A minibinder against a DUF222 domain, one substitution at a time

One phenylalanine dominated this binding site: four side chains of the starting binder, drawn from two of its helices, rested against it. It belonged to a DUF222 domain-containing protein from Mycobacteriaceae, and the sequence used may be only one domain of that protein. The binder was a minibinder of 71 residues. Every structure and every outcome described here was computed by a structure prediction model, and no assay was run.

Target sequence: MSVGRTSVRRYEFGSAALDALDAAVELVGAADIEELPGPERFAVLERLETAVRRQVAVCHEQITHLERYEGCPPIPIVLADVLRISRPAARRRVRDAEQLTARTTLTGERLAPLLPETAKAWAAGCLDGEHLRVIQKFFTELPTQRRHQRLPPPENDSSPKATKEPRRRLALVT

Starting binder sequence: MTKKEIIEKFKEKYKDDEAAPIIFAALELIEISGSVEIAKKIFTLPLEDHPEALEDFKKFIKEIEEEEEEE

The predicted pose of the binder on its target:
Amino acid sequence: MSVGRTSVRRYEFGSAALDALDAAVELVGAADIEELPGPERFAVLERLETAVRRQVAVCHEQITHLERYEGCPPIPIVLADVLRISRPAARRRVRDAEQLTARTTLTGERLAPLLPETAKAWAAGCLDGEHLRVIQKFFTELPTQRRHQRLPPPENDSSPKATKEPRRRLALVT
Amino acid sequence: MTKKEIIEKFKEKYKDDEAAPIIFAALELIEISGSVEIAKKIFTLPLEDHPEALEDFKKFIKEIEEEEEEE
């Protein structure tokens, strides 16, 4: 994986944090689960699953900070190549990141995620992708949801022109 | 009443109601997650435009929680 030369002052993603994550995974993988009583083995699995889900939420946060450089393909295409996942899966991750993370305006203001209560549960590791699909289906197909805000197109400081970007419905309340 | 019976009674009451899309989405989430707590967190706010359905949803959640405690 190639990381561009960037100042990571805002996010503090040094190699030490990623090394610590690697070490934690190694320790868990080397642990002898048979040393636990049978019922406690299920509790270990629950904690491992929660940790995986929470890491997915962290990945969504990182996706929101990716920038499309001039001359490069759209973010989902780049993600599919880098992460070795299908293009539909990459588009889903970008959409999920937009719905489940705090948003930032051009002036630097933080806005709540488009699905605030879902985002809280997601970040806590309480939901998996199947649960999220049910929630998202409801909020994209319900005509009676309040829709009071529209994202204005960025002016002059946007990523490369995207004249065919579809308008996105916003959930004001969730 | 069993959990299944409680769910079916709630479905029947709301199958033709304006709140049905919200109720059925909440019930689908409960089925796949096994959690009424998560469904409550997600779907309470959408039900605020349907006060009777919201109160019945809260009662439904309590009934399911009580049935689970009896196991």

The phenylalanine was the target's Phe138, touched by the binder's Ile22, Ala25, Phe43 and Pro46. Around it lay a largely greasy surface with some charge at its edges. On the binder's second helix, Glu28 sat against Val134, Leu29 against His131 and Ile135, and Ile32 against Glu130, His131 and Val134. Ser33, in the loop that followed, met His131. On the third helix, Ile38 covered Cys126 and Leu127, Ile42 covered Thr118 and Ile135, Leu45 reached Val173, and Pro46 also touched Phe139. Each mutant below was compared with the best design so far, called the reference.

The first mutant carried K41Y, on the binder's third helix. Lys41 had made only marginal contact with the target's Glu117. When K41Y was applied, contact with the target was predicted to weaken, and the starting design remained the reference. Yet Tyr41 gained a hydrogen bond to Glu117 and lay against both Glu117 and Ala121. One possible reason is charge: lysine's positive charge suits a nearby glutamate, and tyrosine has none to offer.

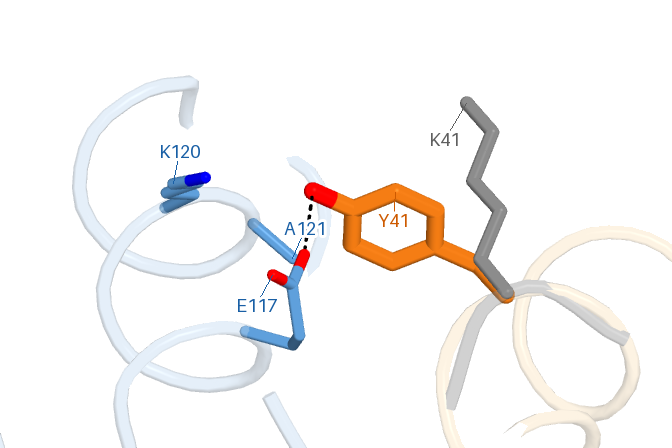
K41Y beside the target's Glu117, Lys120 and Ala121, with the old side chain in gray, the new one in orange and the target's residues in blue. Only one of the repeated predictions is pictured each time, with dashes for its possible hydrogen bonds; the description keeps to bonds found in a majority of the models.

The next mutant, S33T, changed the loop after the second helix, where Ser33 had rested on the target's His131. Following S33T, the complex with the target was predicted to be less stable, so the reference was kept. The model gave no dependable placement for Thr33. Threonine is slightly larger than serine, and the extra bulk may have been unwelcome there.

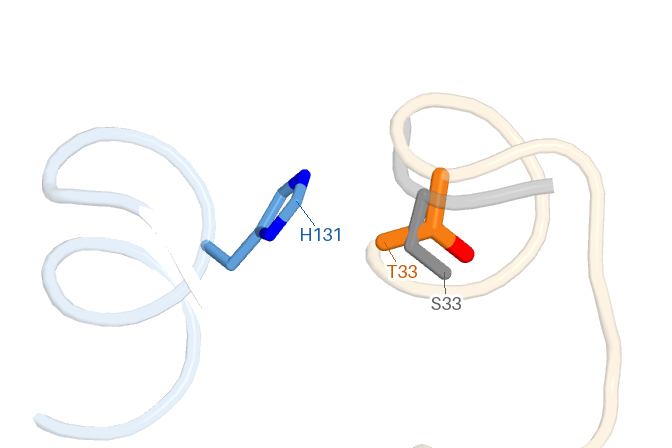
S33T near the target's His131.

I22L altered the second helix at a residue that had pressed against the target's Phe138. Here's the takeaway for I22L: binding was predicted to deteriorate, and the reference did not change. Leu22 could not be placed with confidence. Isoleucine and leucine are equally greasy and equal in size, so the contacts leave this result unexplained.

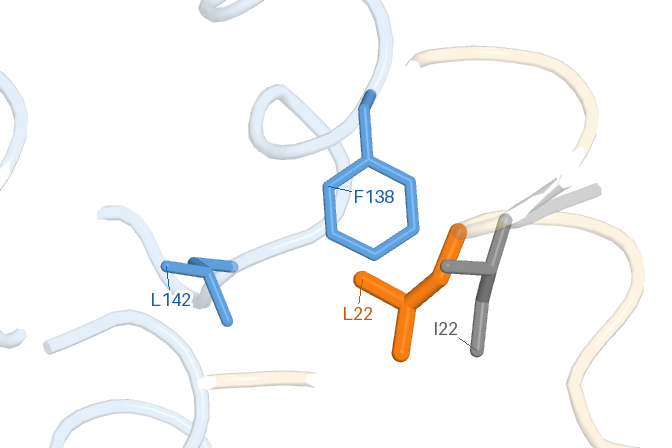
I22L near the target's Phe138 and Leu142.

A25V came one helical turn further along, where the small Ala25 had also touched Phe138. The interaction made by the A25V variant was predicted to lose strength against the reference, which stayed in place. No reliable position emerged for Val25. The likeliest reading is one of size: valine is bulkier than alanine, and there may have been little room beside the phenylalanine.

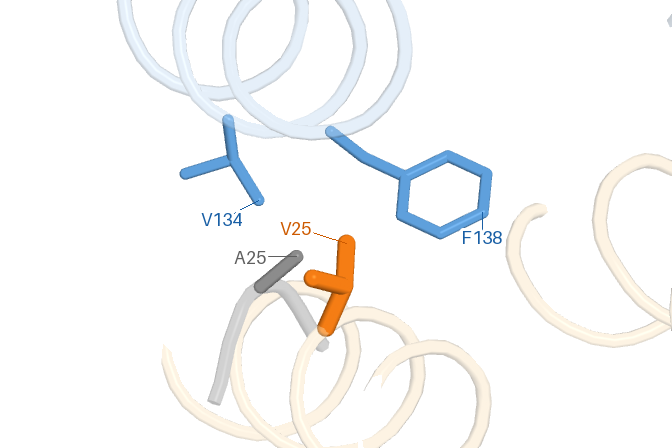
A25V near the target's Val134 and Phe138.

I32F fell at the end of the second helix. Ile32 had contacted the target's Glu130, His131 and Val134. When I32F was applied, contact with the target was predicted to weaken greatly, and the reference was retained. Phe32 had no trustworthy pose. The larger aromatic ring may simply have been too big for the space isoleucine had filled.

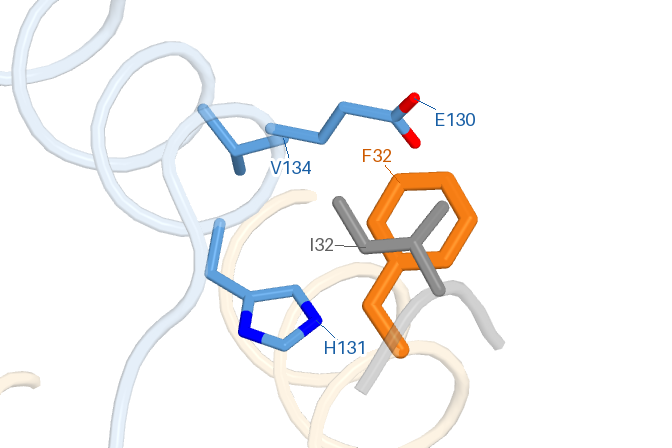
I32F near the target's Glu130, His131 and Val134.

I38F moved to the third helix, where Ile38 had covered the target's Cys126 and Leu127. Following I38F, the complex with the target was predicted to be less stable, leaving the reference as it was. The model was unsure where Phe38 belonged. Again, the added size of the ring offers a plausible explanation.

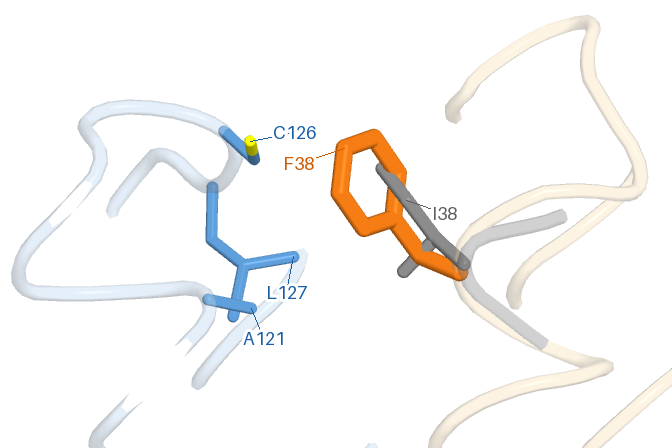
I38F near the target's Ala121, Cys126 and Leu127.

I38W placed a still larger aromatic residue at the same position, in exchange for the same isoleucine contacts with Cys126 and Leu127. Here's the takeaway for I38W: binding was predicted to deteriorate, and the mutant was not carried forward. Trp38 also lacked a confident placement, which would fit a site with limited space for bulk.

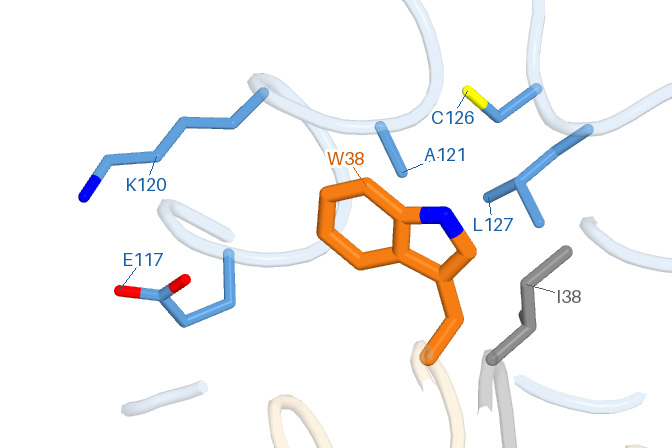
I38W near the target's Glu117, Lys120, Ala121, Cys126 and Leu127.

I38K tested a long, charged side chain in place of Ile38, whose partners were still Cys126 and Leu127. The interaction made by the I38K variant was predicted to lose strength against the reference, so the starting design stood. The pose shifted. Lys38 formed a hydrogen bond to the backbone of Cys126 and kept contact with that residue, but not with Leu127. A charged group was probably a poor substitute for a greasy one here.

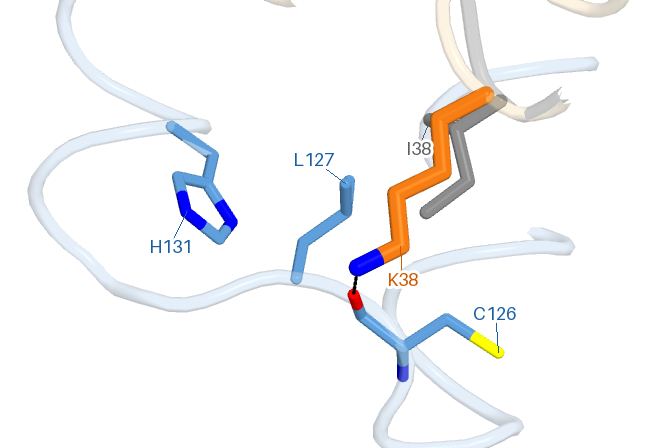
I38K near the target's Cys126, Leu127 and His131.

L45E replaced a greasy residue of the third helix with an acidic one. Leu45 had touched the target's Val173. When L45E was applied, contact with the target was predicted to strengthen, and this mutant became the new reference. Glu45 hydrogen-bonded to the target's Gln149 through its side chain and to Arg146 through its own backbone, while the Val173 contact disappeared. A polar side chain may have suited Gln149 better than leucine could.

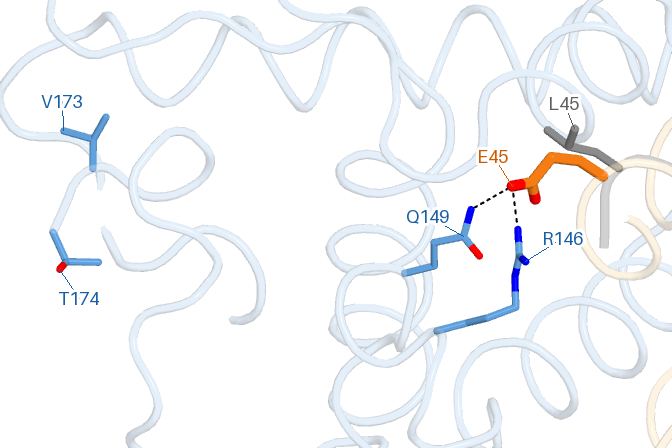
L45E near the target's Arg146, Gln149, Val173 and Thr174.

F43R was made on the reference carrying Glu45. Phe43, on the third helix, had lain against the target's Phe138. Following F43R, the complex with the target was predicted to be less stable, and the Glu45 design remained the reference. The binder adopted a different pose, in which Arg43 formed salt bridges with Asp128 and Glu130 and also touched Val134. The new charge pairs apparently did not make up for the lost contact between two aromatic residues.

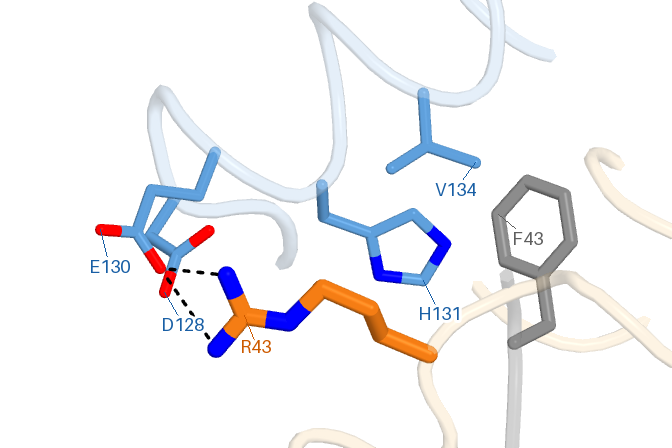
F43R near the target's Asp128, Glu130, His131 and Val134.

G34A changed the loop between the second and third helices. Gly34, which has no side chain, had made no steady contact with the target. Here's the takeaway for G34A: binding was predicted to improve by a large margin, and the mutant became the reference. Ala34 now rested on His131. Elsewhere, Ile38 gained Ala121 but lost Leu127, Ile42 gained Glu117, Ile32 lost Val134, and Ser33 lost His131. Alanine's small nonpolar methyl group probably helped by meeting His131, although the surrounding shifts make its share hard to judge.

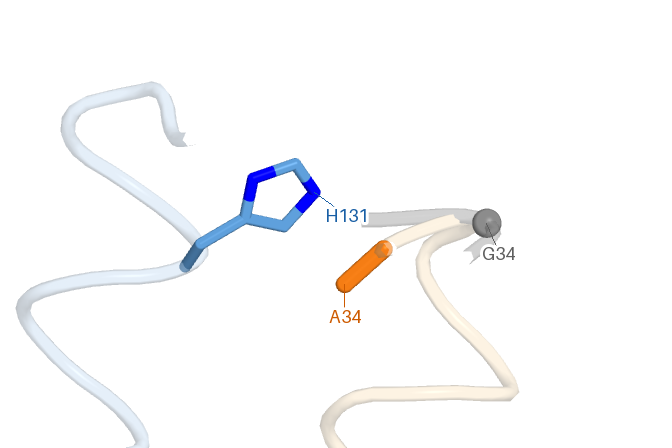
G34A near the target's His131.

E45P returned to position 45 on the third helix. In the updated reference, Glu45 no longer held a steady contact with the target. The interaction made by the E45P variant was predicted to keep about the strength of the reference, and Glu45 was retained. Pro45 touched the target's Thr174, a contact that seems to have added little. Since the hydrogen bonds of Glu45 had already faded from the reference, they should not be given firm credit for the earlier gain.

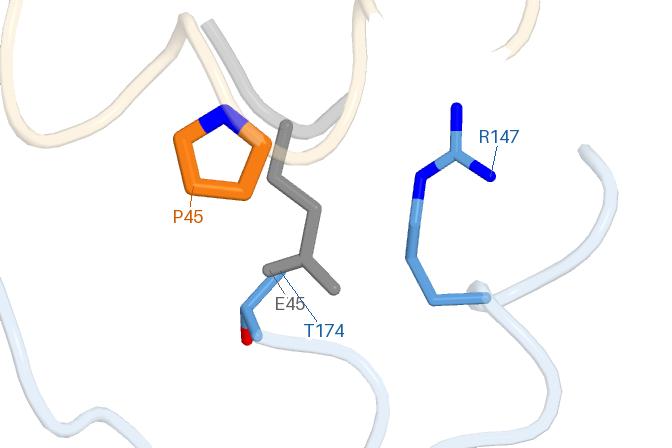
E45P near the target's Arg147 and Thr174.

I32L revisited the end of the second helix. Ile32 now touched Glu130 and His131 and made a hydrogen bond to His131 through its backbone. When I32L was applied, contact with the target was predicted to strengthen, and Leu32 joined Glu45 and Ala34 in the reference. Leu32 kept the very same contacts, backbone hydrogen bond included, so they do not explain the gain.

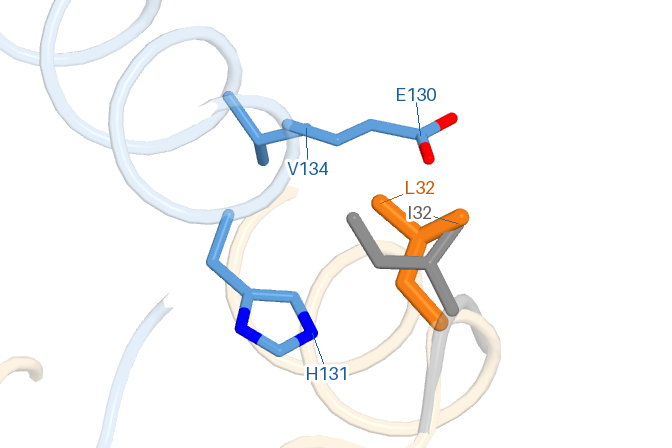
I32L near the target's Glu130, His131 and Val134.

I42P struck the middle of the third helix, where Ile42 had covered the target's Glu117, Thr118 and Ile135. Following I42P, the complex with the target was predicted to be far less stable, and the reference was unchanged. Pro42 had no confident pose. Proline fits badly inside a helix, which may have disturbed the whole segment.

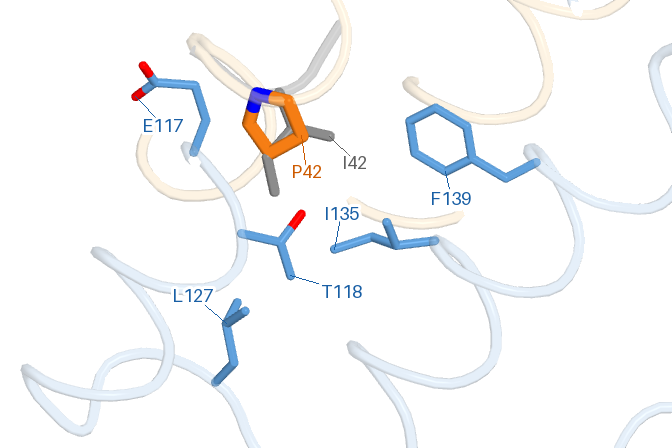
I42P near the target's Glu117, Thr118, Leu127, Ile135 and Phe139.

P21I changed the start of the second helix, where Pro21 had only grazed Phe138. Here's the takeaway for P21I: binding was predicted to deteriorate, and the reference held. Ile21 made only slight contact with Phe138 and Leu142. Nothing in those contacts accounts for the loss.

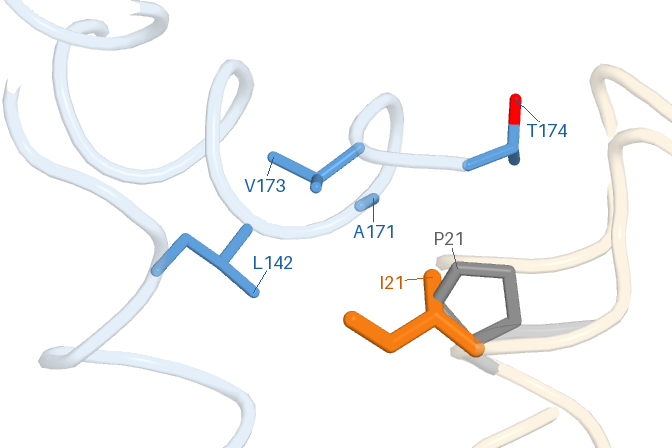
P21I near the target's Leu142, Ala171, Val173 and Thr174.

The best design overall therefore combined L45E, G34A and I32L. It was predicted to bind far better than the starting design, through a confidently modelled interface.

Final binder sequence: MTKKEIIEKFKEKYKDDEAAPIIFAALELIELSASVEIAKKIFTEPLEDHPEALEDFKKFIKEIEEEEEEE

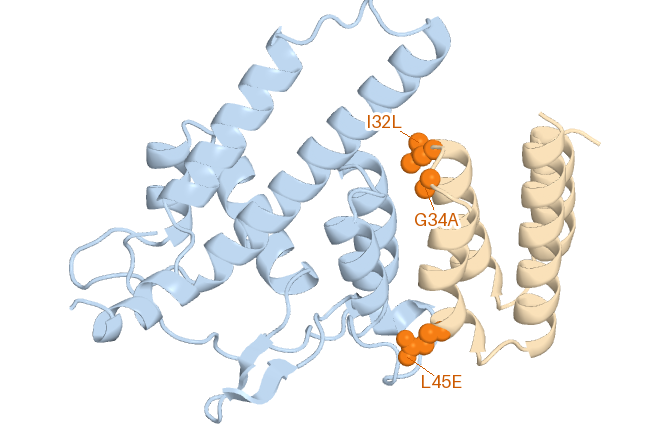
The whole final complex, with the target in pale blue, the binder in pale orange and the side chains that differ from the start as orange spheres.

For this target, the predictions favored a compact, greasy binder surface built around Phe138. Ile22, Ala25, Phe43 and Pro46 met that residue. Of these, position 22 favored isoleucine over leucine, position 25 favored small alanine over valine, and position 43 favored an aromatic ring over arginine, even when arginine found acidic partners. Pro46 was never varied, nor were Glu28 and Leu29, which covered Val134, His131 and Ile135.

Near His131, the predictions favored leucine at position 32, then isoleucine, with phenylalanine far behind. They favored alanine over glycine at position 34 and serine over threonine at position 33. On the third helix, Ile38 outdid phenylalanine, tryptophan and lysine, which argues for a mid-sized greasy side chain there, and Ile42 should not give way to proline. Position 45 was more forgiving: glutamate was favored over leucine, but proline later came out about even with glutamate. At the margins, lysine was favored at position 41 and proline at position 21, for reasons the contacts left unclear.

What to avoid, on these predictions, is extra bulk at positions 25, 32 and 38, charge in place of the greasy residues at 38 and 43, and proline at position 42. A new hydrogen bond or salt bridge was no guarantee of a better design.